# Shaping a nanobody against NEURL3

The nanobody studied here covers a surface made mostly of loops and short helices on the NHR domain of the human E3 ubiquitin-protein ligase NEURL3. Prolines and other nonpolar side chains lie there beside an acidic helical stretch.

Target sequence: ALRFHAEAKGAQVRLDTRGCIAHRRTTFHDGIVFSQRPVRLGERVALRVLREESGWCGGLRVGFTRLDPACVSVPSLPPFLCPDLEEQSPTWAAVLPEGCALTGDLVRFWVDRRGCLFAKVNAGCRLLLREGVPVGAPLWAVMDVYGTTKAIELLDP

Starting nanobody: EVQLVESGGGVVQPGGSLRLSCAASGFTFSSVSMYWYRQAAGIERELIASISIRGYTEYVDSVKGRFTISRDNSENTMYLQMNSLRAEDTGLYYCTASSISFSPGKFTFTDYWGQGTLVTVSS

Computed backbone of the complex, before any changes:
């Protein structure tokens, strides 16, 4: 099963002892987290939104990166996955549509063999979030516990 | 040597305006994201505005609609136009930049910070 990488994380992120829950402390930013291992092509990354925080615009961002978190030096991760980490590194991510990523929502995201990033929220329709993800080398899941999204939990598939 | 030098701070009445500038040198300005942070007395620095390499902007909700971040890559300068200033906007305003460097087996992110410019909103 996927866990969050224990060390390569935004400055505002606190993880539980198992590495399954990430929550953002006080700011709307600095919430970037990575999976502890590469995903397989088509592997569904499943998470549940545990908490929201009102007063912000926009929430959870999800995607994939070529950055191996074991090779990332902290504390300098940028404040935002979108657009900052994307523009600075080989990273492909998207903001979920408005009305998604509410407390209790089940979010699954994955990349297929064509390099398309999809998400599915609860029992809803599959959403195409991005194209052009290169799939010939390892990718890690990357997420941003951003804005209205205050805490997320990685689930077993 | 990377330098970020803020200017334009001062004393202003509530409802007034100021324009902050950040002159940057020592790196390729067009290749980094730039940020304004604010620090009021007794609290942690807070990110208030950002502008990406491609010009996308983000703001903390408390300044959205009142502050505008911009950049001029030809002059290596970032700006913060601050309108409708309030007492709670008082603080030290920092210009910052974030860069990534690559070395064998490692990706290093580095933050650069200016010295800050003081903005005081009082009647």
């Amino acid at each position: 099963a996927l866990r969050f990488h224990a060390e390569a994380k935004g400055a505002q992120v606190r993880l539980d002892t198992r590495g399954c829950i990430a929550h953002r402390r006080t700011t709307f930013h600095d919430g970037i987290v990575f999976s502890q291992r590469p995903v397989r092509l088509g592997e569904r990354v499943a998470l549940r939104v545990l908490r929201e925080e009102s007063g912000w615009c926009g929430g959870l961002r999800v995607g994939f990166t070529r950055l191996d978190p074991a090779c990332v030096s902290v504390p300098s991760l940028p404040p935002f996955l979108c657009p900052d980490l994307e523009e600075q590194s080989p990273t492909w991510a998207a903001v979920l549509p408005e009305g998604c990523a509410l407390t209790g929502d089940l979010v699954r995201f994955w990349v297929d063999r064509r390099g398309c990033l999809f998400a599915k929220v609860n029992a809803g329709c599959r959403l195409l979030l991005r194209e052009g993800v290169p799939v010939g080398a390892p990718l890690w899941a990357v997420m941003d516990v951003y804005g209205t999204t205050k805490a997320i939990e990685l689930l077993d598939p | 040597e990377v330098q970020l030098v803020e200017s334009g701070g001062g004393v202003v009445q509530p409802g007034g305006s100021l324009r902050l500038s950040c002159a940057a040198s020592g790196f390729t300005f067009s290749s980094v994201s730039m940020y304004w942070y604010r620090q009021a007395a007794g609290i942690e620095r807070e990110l208030i505005a950002s502008i990406s390499i491609r010009g996308y902007t983000e703001y903390v909700d408390s300044v959205k609609g009142r502050f505008t971040i911009s950049r001029d890559n030809s002059e290596n300068t970032m700006y913060l136009q601050m309108n409708s200033l309030r007492a709670e906007d008082t603080g030290l305003y920092y210009c910052t930049a974030s860069s990534i460097s690559f070395s064998p087996g490692k990706f290093t992110f580095t933050d650069y910070w200016g010295q800050g410019t003081l903005v005081t909103v009082s009647s």

Every structure and binding outcome below is computed, not measured. Each step mutates the template, the best design so far. Numbering runs sequentially along each chain rather than following an antibody scheme, and CDR1 to CDR3 are the nanobody's variable loops.

## 1. S52R+G105M+D111Q

In CDR2, S52 rests against target P83 and hydrogen-bonds to E87. In CDR3, G105 and D111 graze target C71 and S76, respectively. What happens when all three change?

Result: The design ranks far lower, with no reliable placement on the target. Arginine may be too large for the serine's space, but the mutations are not tested separately.

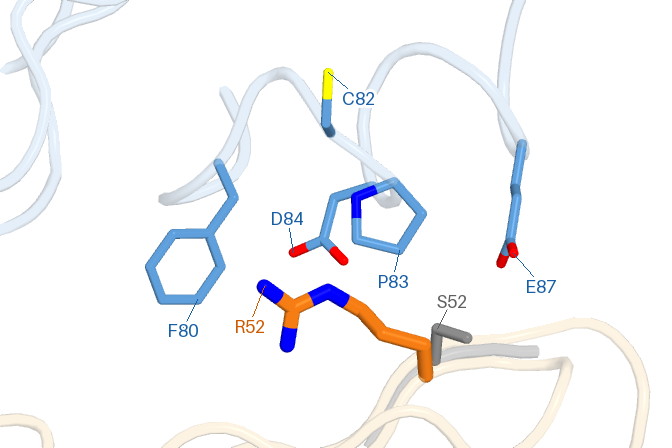
S52R, with the old side chain gray, the new one orange, and target F80, C82, P83, D84 and E87 blue. Each close-up shows one of several predicted models, with close polar atoms joined by dashes; only those that persist from model to model count as bonds in the text.

## 2. K106F

K106 in CDR3 brushes target C71 and S73. How does phenylalanine fare here?

Result: Predicted binding is about the same, and the template stays. F106 settles against target C71, but neighboring F107 loses its contacts with target C71 and V72, possibly cancelling any gain.

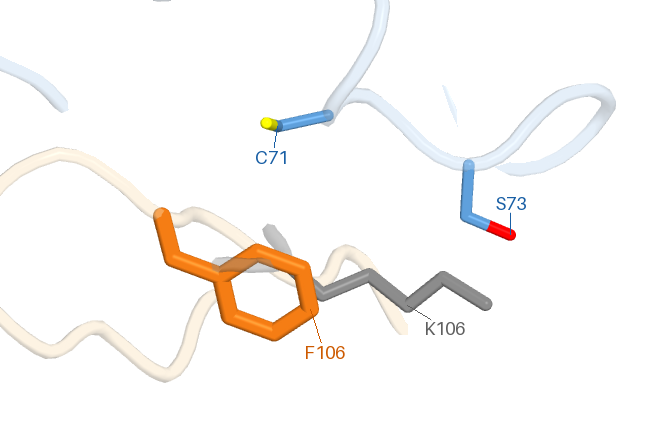
K106F beside target C71 and S73.

## 3. I53Y

I53 in CDR2 lies against target E87 and forms a backbone hydrogen bond to it. What does tyrosine do?

Result: The calculation strongly disfavors it and finds no dependable binding arrangement. The longer ring may not fit beside the helix.

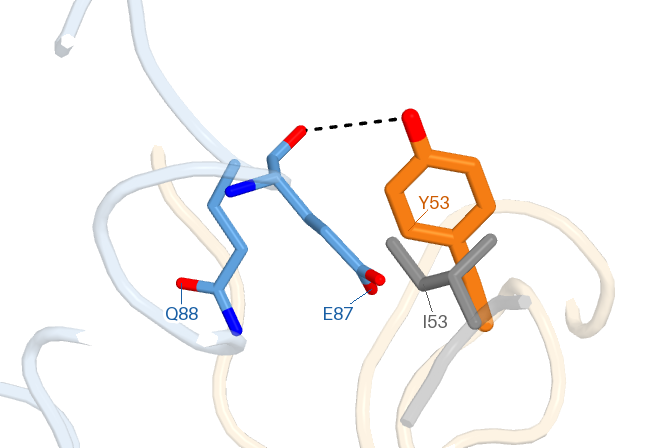
I53Y near target E87 and Q88.

## 4. K106R+F109W+T110V

In CDR3, F109 nestles among target V72, S76, L77, P78 and L85. K106 skims target C71 and S73, and T110 skims S76. How does this trio compare?

Result: It ranks about level and is not kept. W109 trades target V72 for L67 and hydrogen-bonds to Q88, R106 bonds to target S73, and V110 makes no lasting contact. Packing lost at binder I100 and F107 may offset the new bonds.

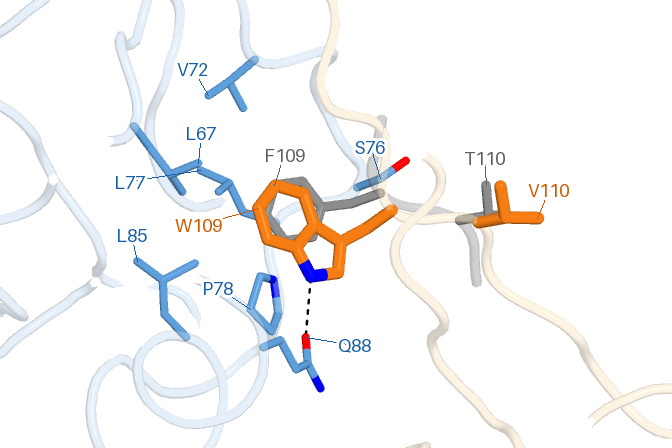
F109W+T110V with target L67, V72, S76, L77, P78, L85 and Q88.

## 5. V32A+I100L+F109W

V32 in CDR1 has no stable target contact, I100 in CDR3 leans on target Q88, and F109 occupies the patch around target P78. How does tryptophan fare in this company?

Result: The design ranks higher and becomes the template. W109 again reaches target L67 and bonds to Q88, which L100 only grazes, while A32 stays out of contact. Binder E58 gains a salt bridge to target R61. Step 4 shows these same new bonds without a benefit, so the contacts do not explain the difference.

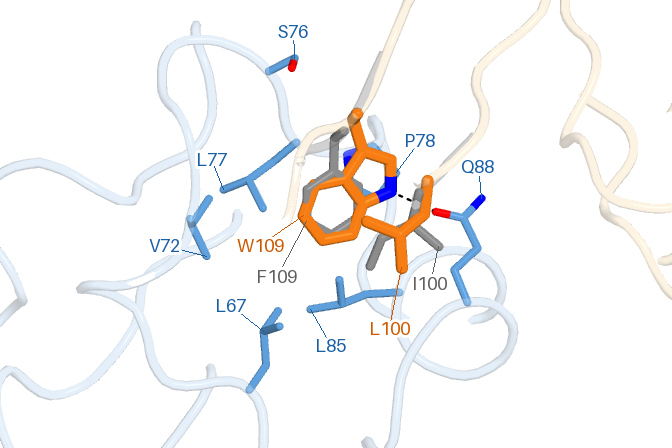
I100L+F109W with target L67, S76, P78, L85 and Q88.

## 6. S52F+G105D+W109I

S52 meets target P83 and E87, G105 brushes target C71, and W109 spans the patch around target P78. What follows from replacing them together?

Result: This variant is predicted to bind worse and is dropped. The nanobody sits differently, with F52 on target P38, P138 and W140, I109 on target R66, L67 and P90, and D105 near target Q88. Disturbing both CDR2 and CDR3 probably undermines the original fit.

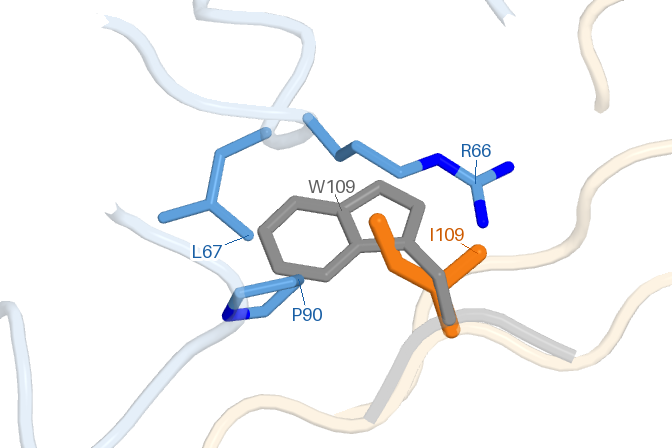
W109I, with the old binder overlaid on the new pose, near target R66, L67 and P90.

## 7. S31R

S31 in CDR1 makes no persistent contact with the target. Does arginine matter here?

Result: The mutation ranks lower, although R31 also finds no steady partner. Binder R54 gains a salt bridge to target E87, and framework L47 loses its packing against target F80. The cost may be indirect, but its source is unclear.

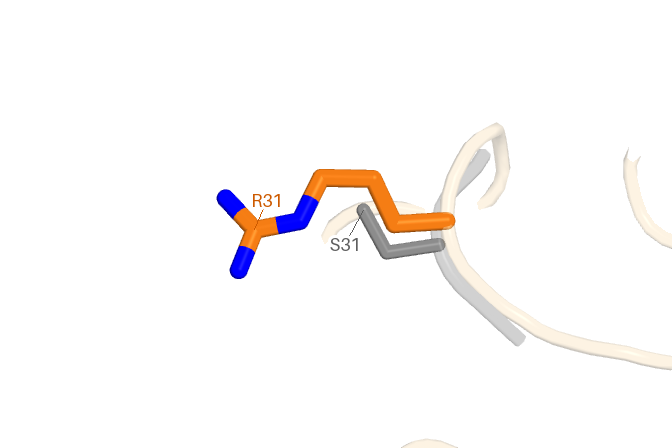
S31R, with no target residue close enough to draw.

## 8. Y56R

Y56 in CDR2 lies against target P83. What is the effect of exchanging its ring for a positive side chain?

Result: The calculation favors the mutation, which joins the template. R56 keeps the P83 contact and adds a salt bridge to target E87. Arginine likely suits the site because its hydrocarbon stem can cover proline while its tip complements the acidic helix.

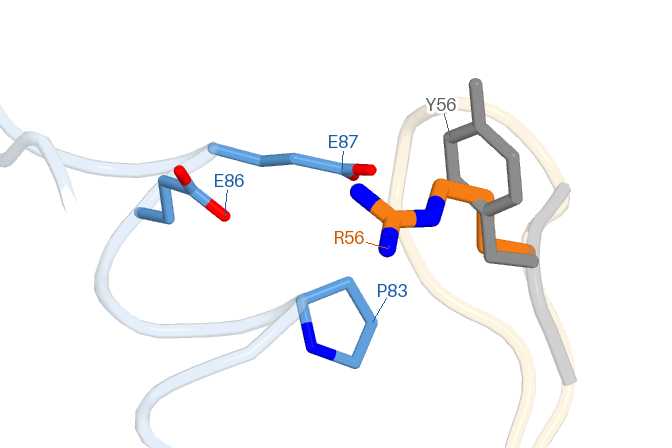
Y56R beside target P83, E86 and E87.

## 9. Y35F+R56F+T108K

Y35 in CDR1 touches target P79 and hydrogen-bonds to D84. R56 pairs with target E87, and T108 in CDR3 bonds to target S73. How does this combination rank?

Result: It ranks far lower, and no credible complex emerges. Phenylalanine offers neither the hydroxyl of Y35 nor the charge of R56, so lost bonds to the acidic stretch are a plausible cause, though T108K may contribute.

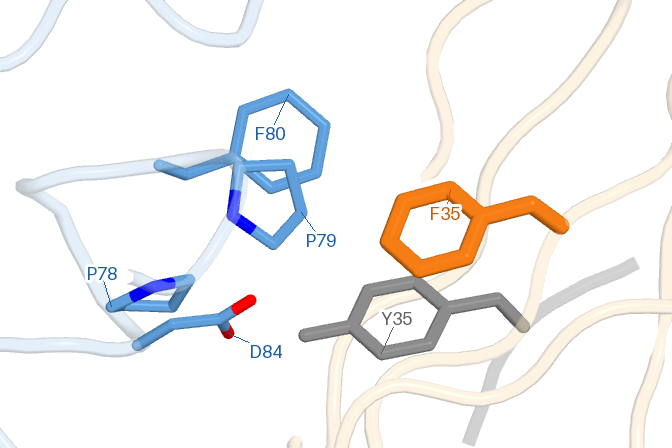
Y35F with target P78, P79, F80 and D84.

## 10. S98G+K106R+T110I

Within CDR3, S98 lightly touches target Q88, K106 grazes target C71 and S73, and T110 has no regular partner. What do these mutations bring?

Result: The design is predicted to bind far better and becomes the template. The new residues hardly engage the target themselves. Instead, binder Y35 reaches target F80, F102 reaches target L67, and L100 gains a backbone hydrogen bond to target Q88, while T108 and W109 shed some contacts. The loop may settle differently, perhaps helped by glycine's flexibility.

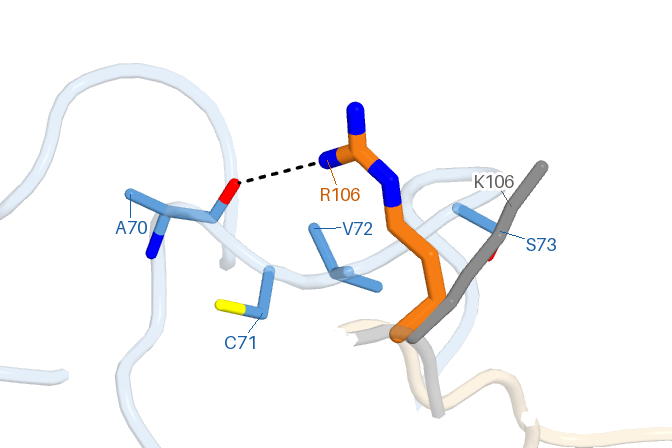
K106R near target A70, C71, V72 and S73.

## 11. G105I

G105 only just reaches target C71. What does a branched side chain change?

Result: The ranking holds about steady, and glycine stays. I105 is just as marginal against C71, suggesting that this position lies at the rim of the interface.

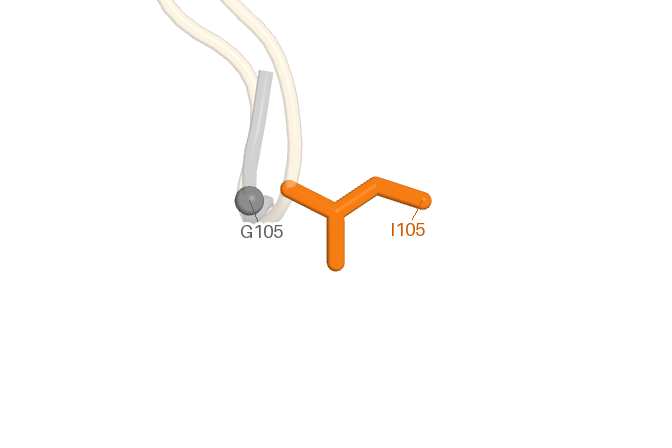
G105I, with no target residue near enough to show.

## 12. R106K

R106 skims target C71, V72 and S73. What happens when it reverts to lysine?

Result: Predicted binding is essentially unchanged, and the template keeps arginine. K106 rests on target S73, while binder W109 loses a backbone bond to target S76. The gain in step 10 therefore probably comes from S98G, T110I or both.

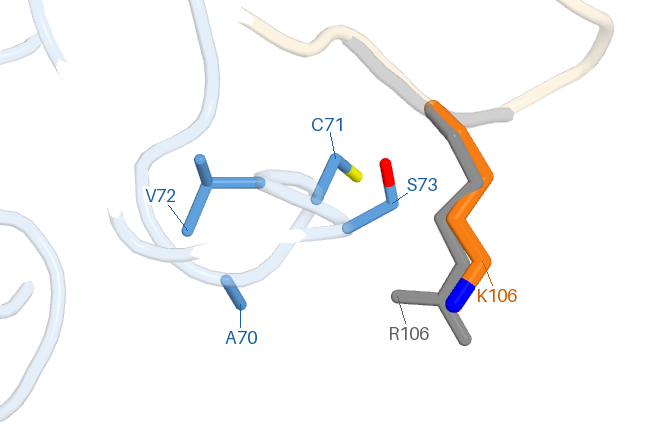
R106K beside target A70, C71, V72 and S73.

## 13. E58W

E58 in CDR2 contacts target F80 and hydrogen-bonds to Y146. How does tryptophan fare among these aromatic residues?

Result: It is predicted to impair binding. W58 retains both contacts and adds target F28, but binder Y35, L47 and V60 lose their packing against target F80, P79 and F28, respectively. The bulky ring may displace its neighbors.

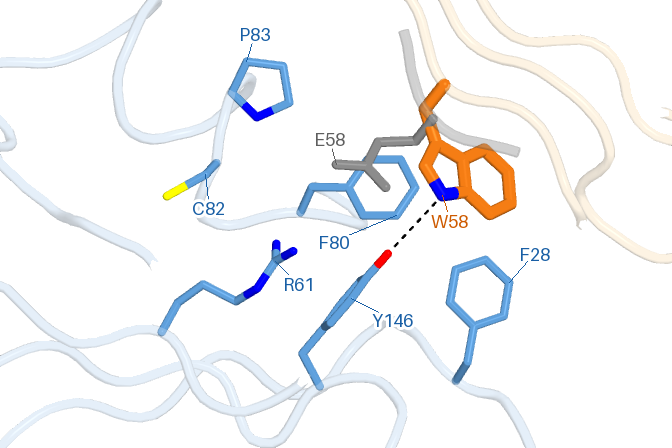
E58W with target F28, R61, F80 and Y146.

## 14. E58A+R106K+F107Y

E58 meets target F80 and Y146, and R106 brushes target C71 to S73. F107 covers target L67, C71 and V72, pairing backbones with C71 and S73. Where does this set land?

Result: It ranks alongside the template, which is retained. A58 scarcely reaches the old partners, K106 lies on target S73, and Y107 preserves the ring packing and backbone pairing. The glutamate seems dispensable here, although new contacts from binder S50 and D61 may compensate.

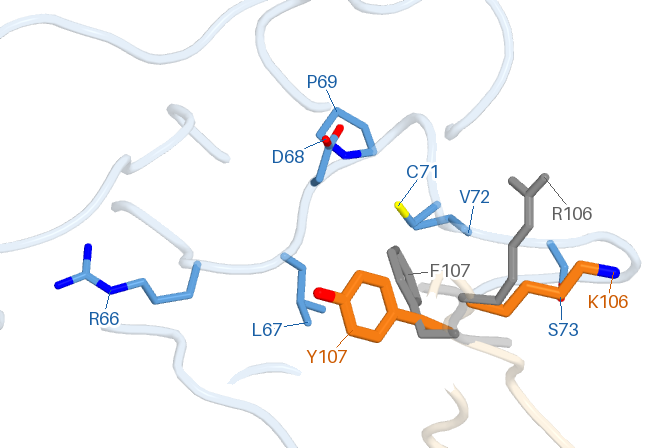
R106K+F107Y with target L67, C71, V72 and S73.

## 15. R54L

R54 in CDR2 lies along target E87 and makes a backbone hydrogen bond to it. Does its charge matter?

Result: The calculation has no clear preference, so arginine remains. L54 makes the same contacts, which apparently need no positive charge.

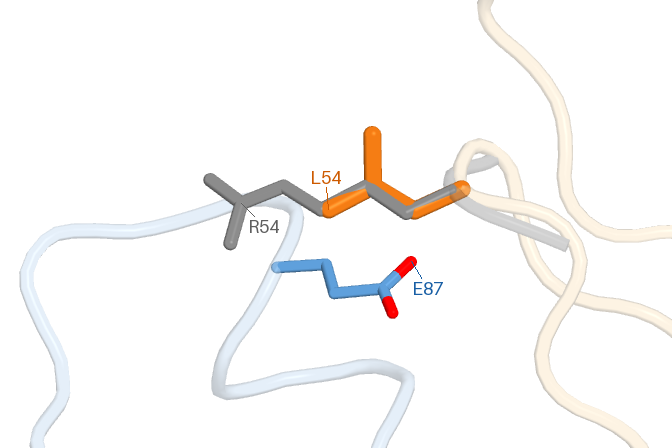
R54L beside target E87.

## 16. Y35K+I53H+R56H

Y35 contacts target P79, F80 and D84, I53 rests on target E87 and Q88, and R56 forms salt bridges with target E86 and E87. What do lysine and the histidines do?

Result: The combination is disfavored by the calculation. K35 forms a salt bridge to target D84, but H53 loses the backbone bond to target E87, and H56 offers a hydrogen bond in place of the salt bridges. Histidine is mostly uncharged, and a looser CDR2 fit may outweigh the new ion pair.

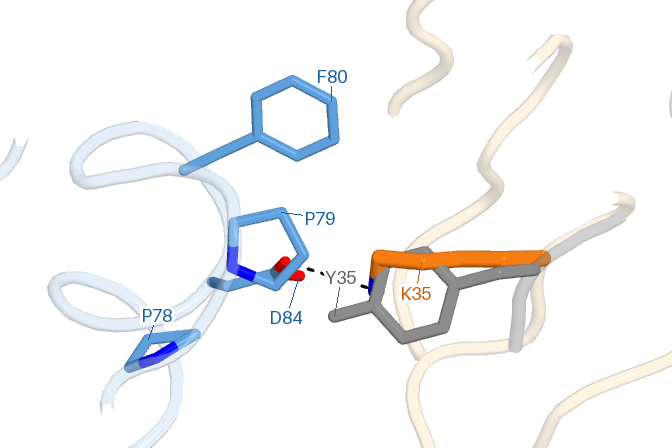
Y35K near target P78, P79, F80 and D84.

## 17. S33H

S33 in CDR1 hydrogen-bonds to target D84 and Q88. How does a larger polar residue compare?

Result: It ranks about the same and is not adopted. H33 presses against both residues and bonds to the D84 backbone, while binder R56 loses its salt bridge to target E87. Gains and losses appear to balance.

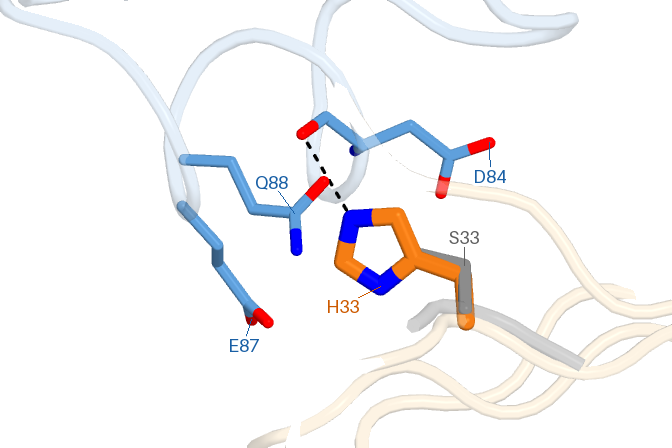
S33H with target D84, E87 and Q88.

## What does this target want from a binder?

The best design is the template from step 10, carrying V32A+Y56R+S98G+I100L+K106R+F109W+T110I. It ranks far higher than the start, with a confidently modelled interface.

Final nanobody: EVQLVESGGGVVQPGGSLRLSCAASGFTFSSASMYWYRQAAGIERELIASISIRGRTEYVDSVKGRFTISRDNSENTMYLQMNSLRAEDTGLYYCTAGSLSFSPGRFTWIDYWGQGTLVTVSS

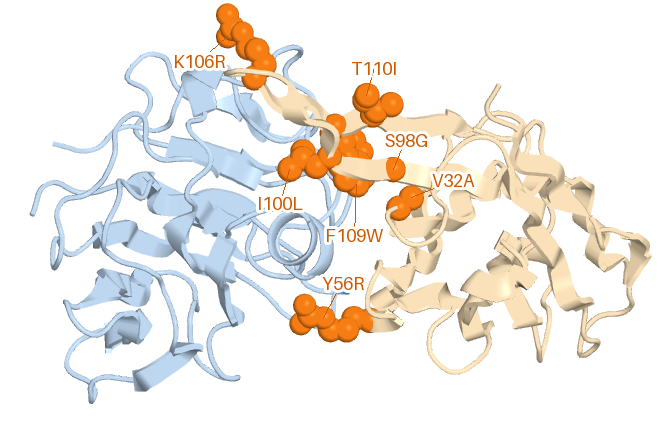
The whole final complex, with the target pale blue, the binder pale orange and side chains that differ from the start as orange spheres.

At the target's acidic helix, the predictions favor hydrogen-bonding side chains at binder positions 33 and 35, a small serine at 52, isoleucine at 53 and arginine at 56. Y56R is the only mutation predicted to help on its own.

On the nonpolar surface, they favor keeping aromatic residues at binder positions 107 and 109, with CDR3 backbone bonds to the target. Binder F102 and framework L47 and V60 extend this packing. The largest predicted gain comes from CDR3 mutations with little direct contact, so residues that may shape the loop deserve attention. Binder positions 54, 105 and 106 look tolerant.

The predictions disfavor tyrosine at binder position 53, tryptophan at 58 and arginine at 31, as well as combinations that enlarge S52 or replace both Y35 and R56.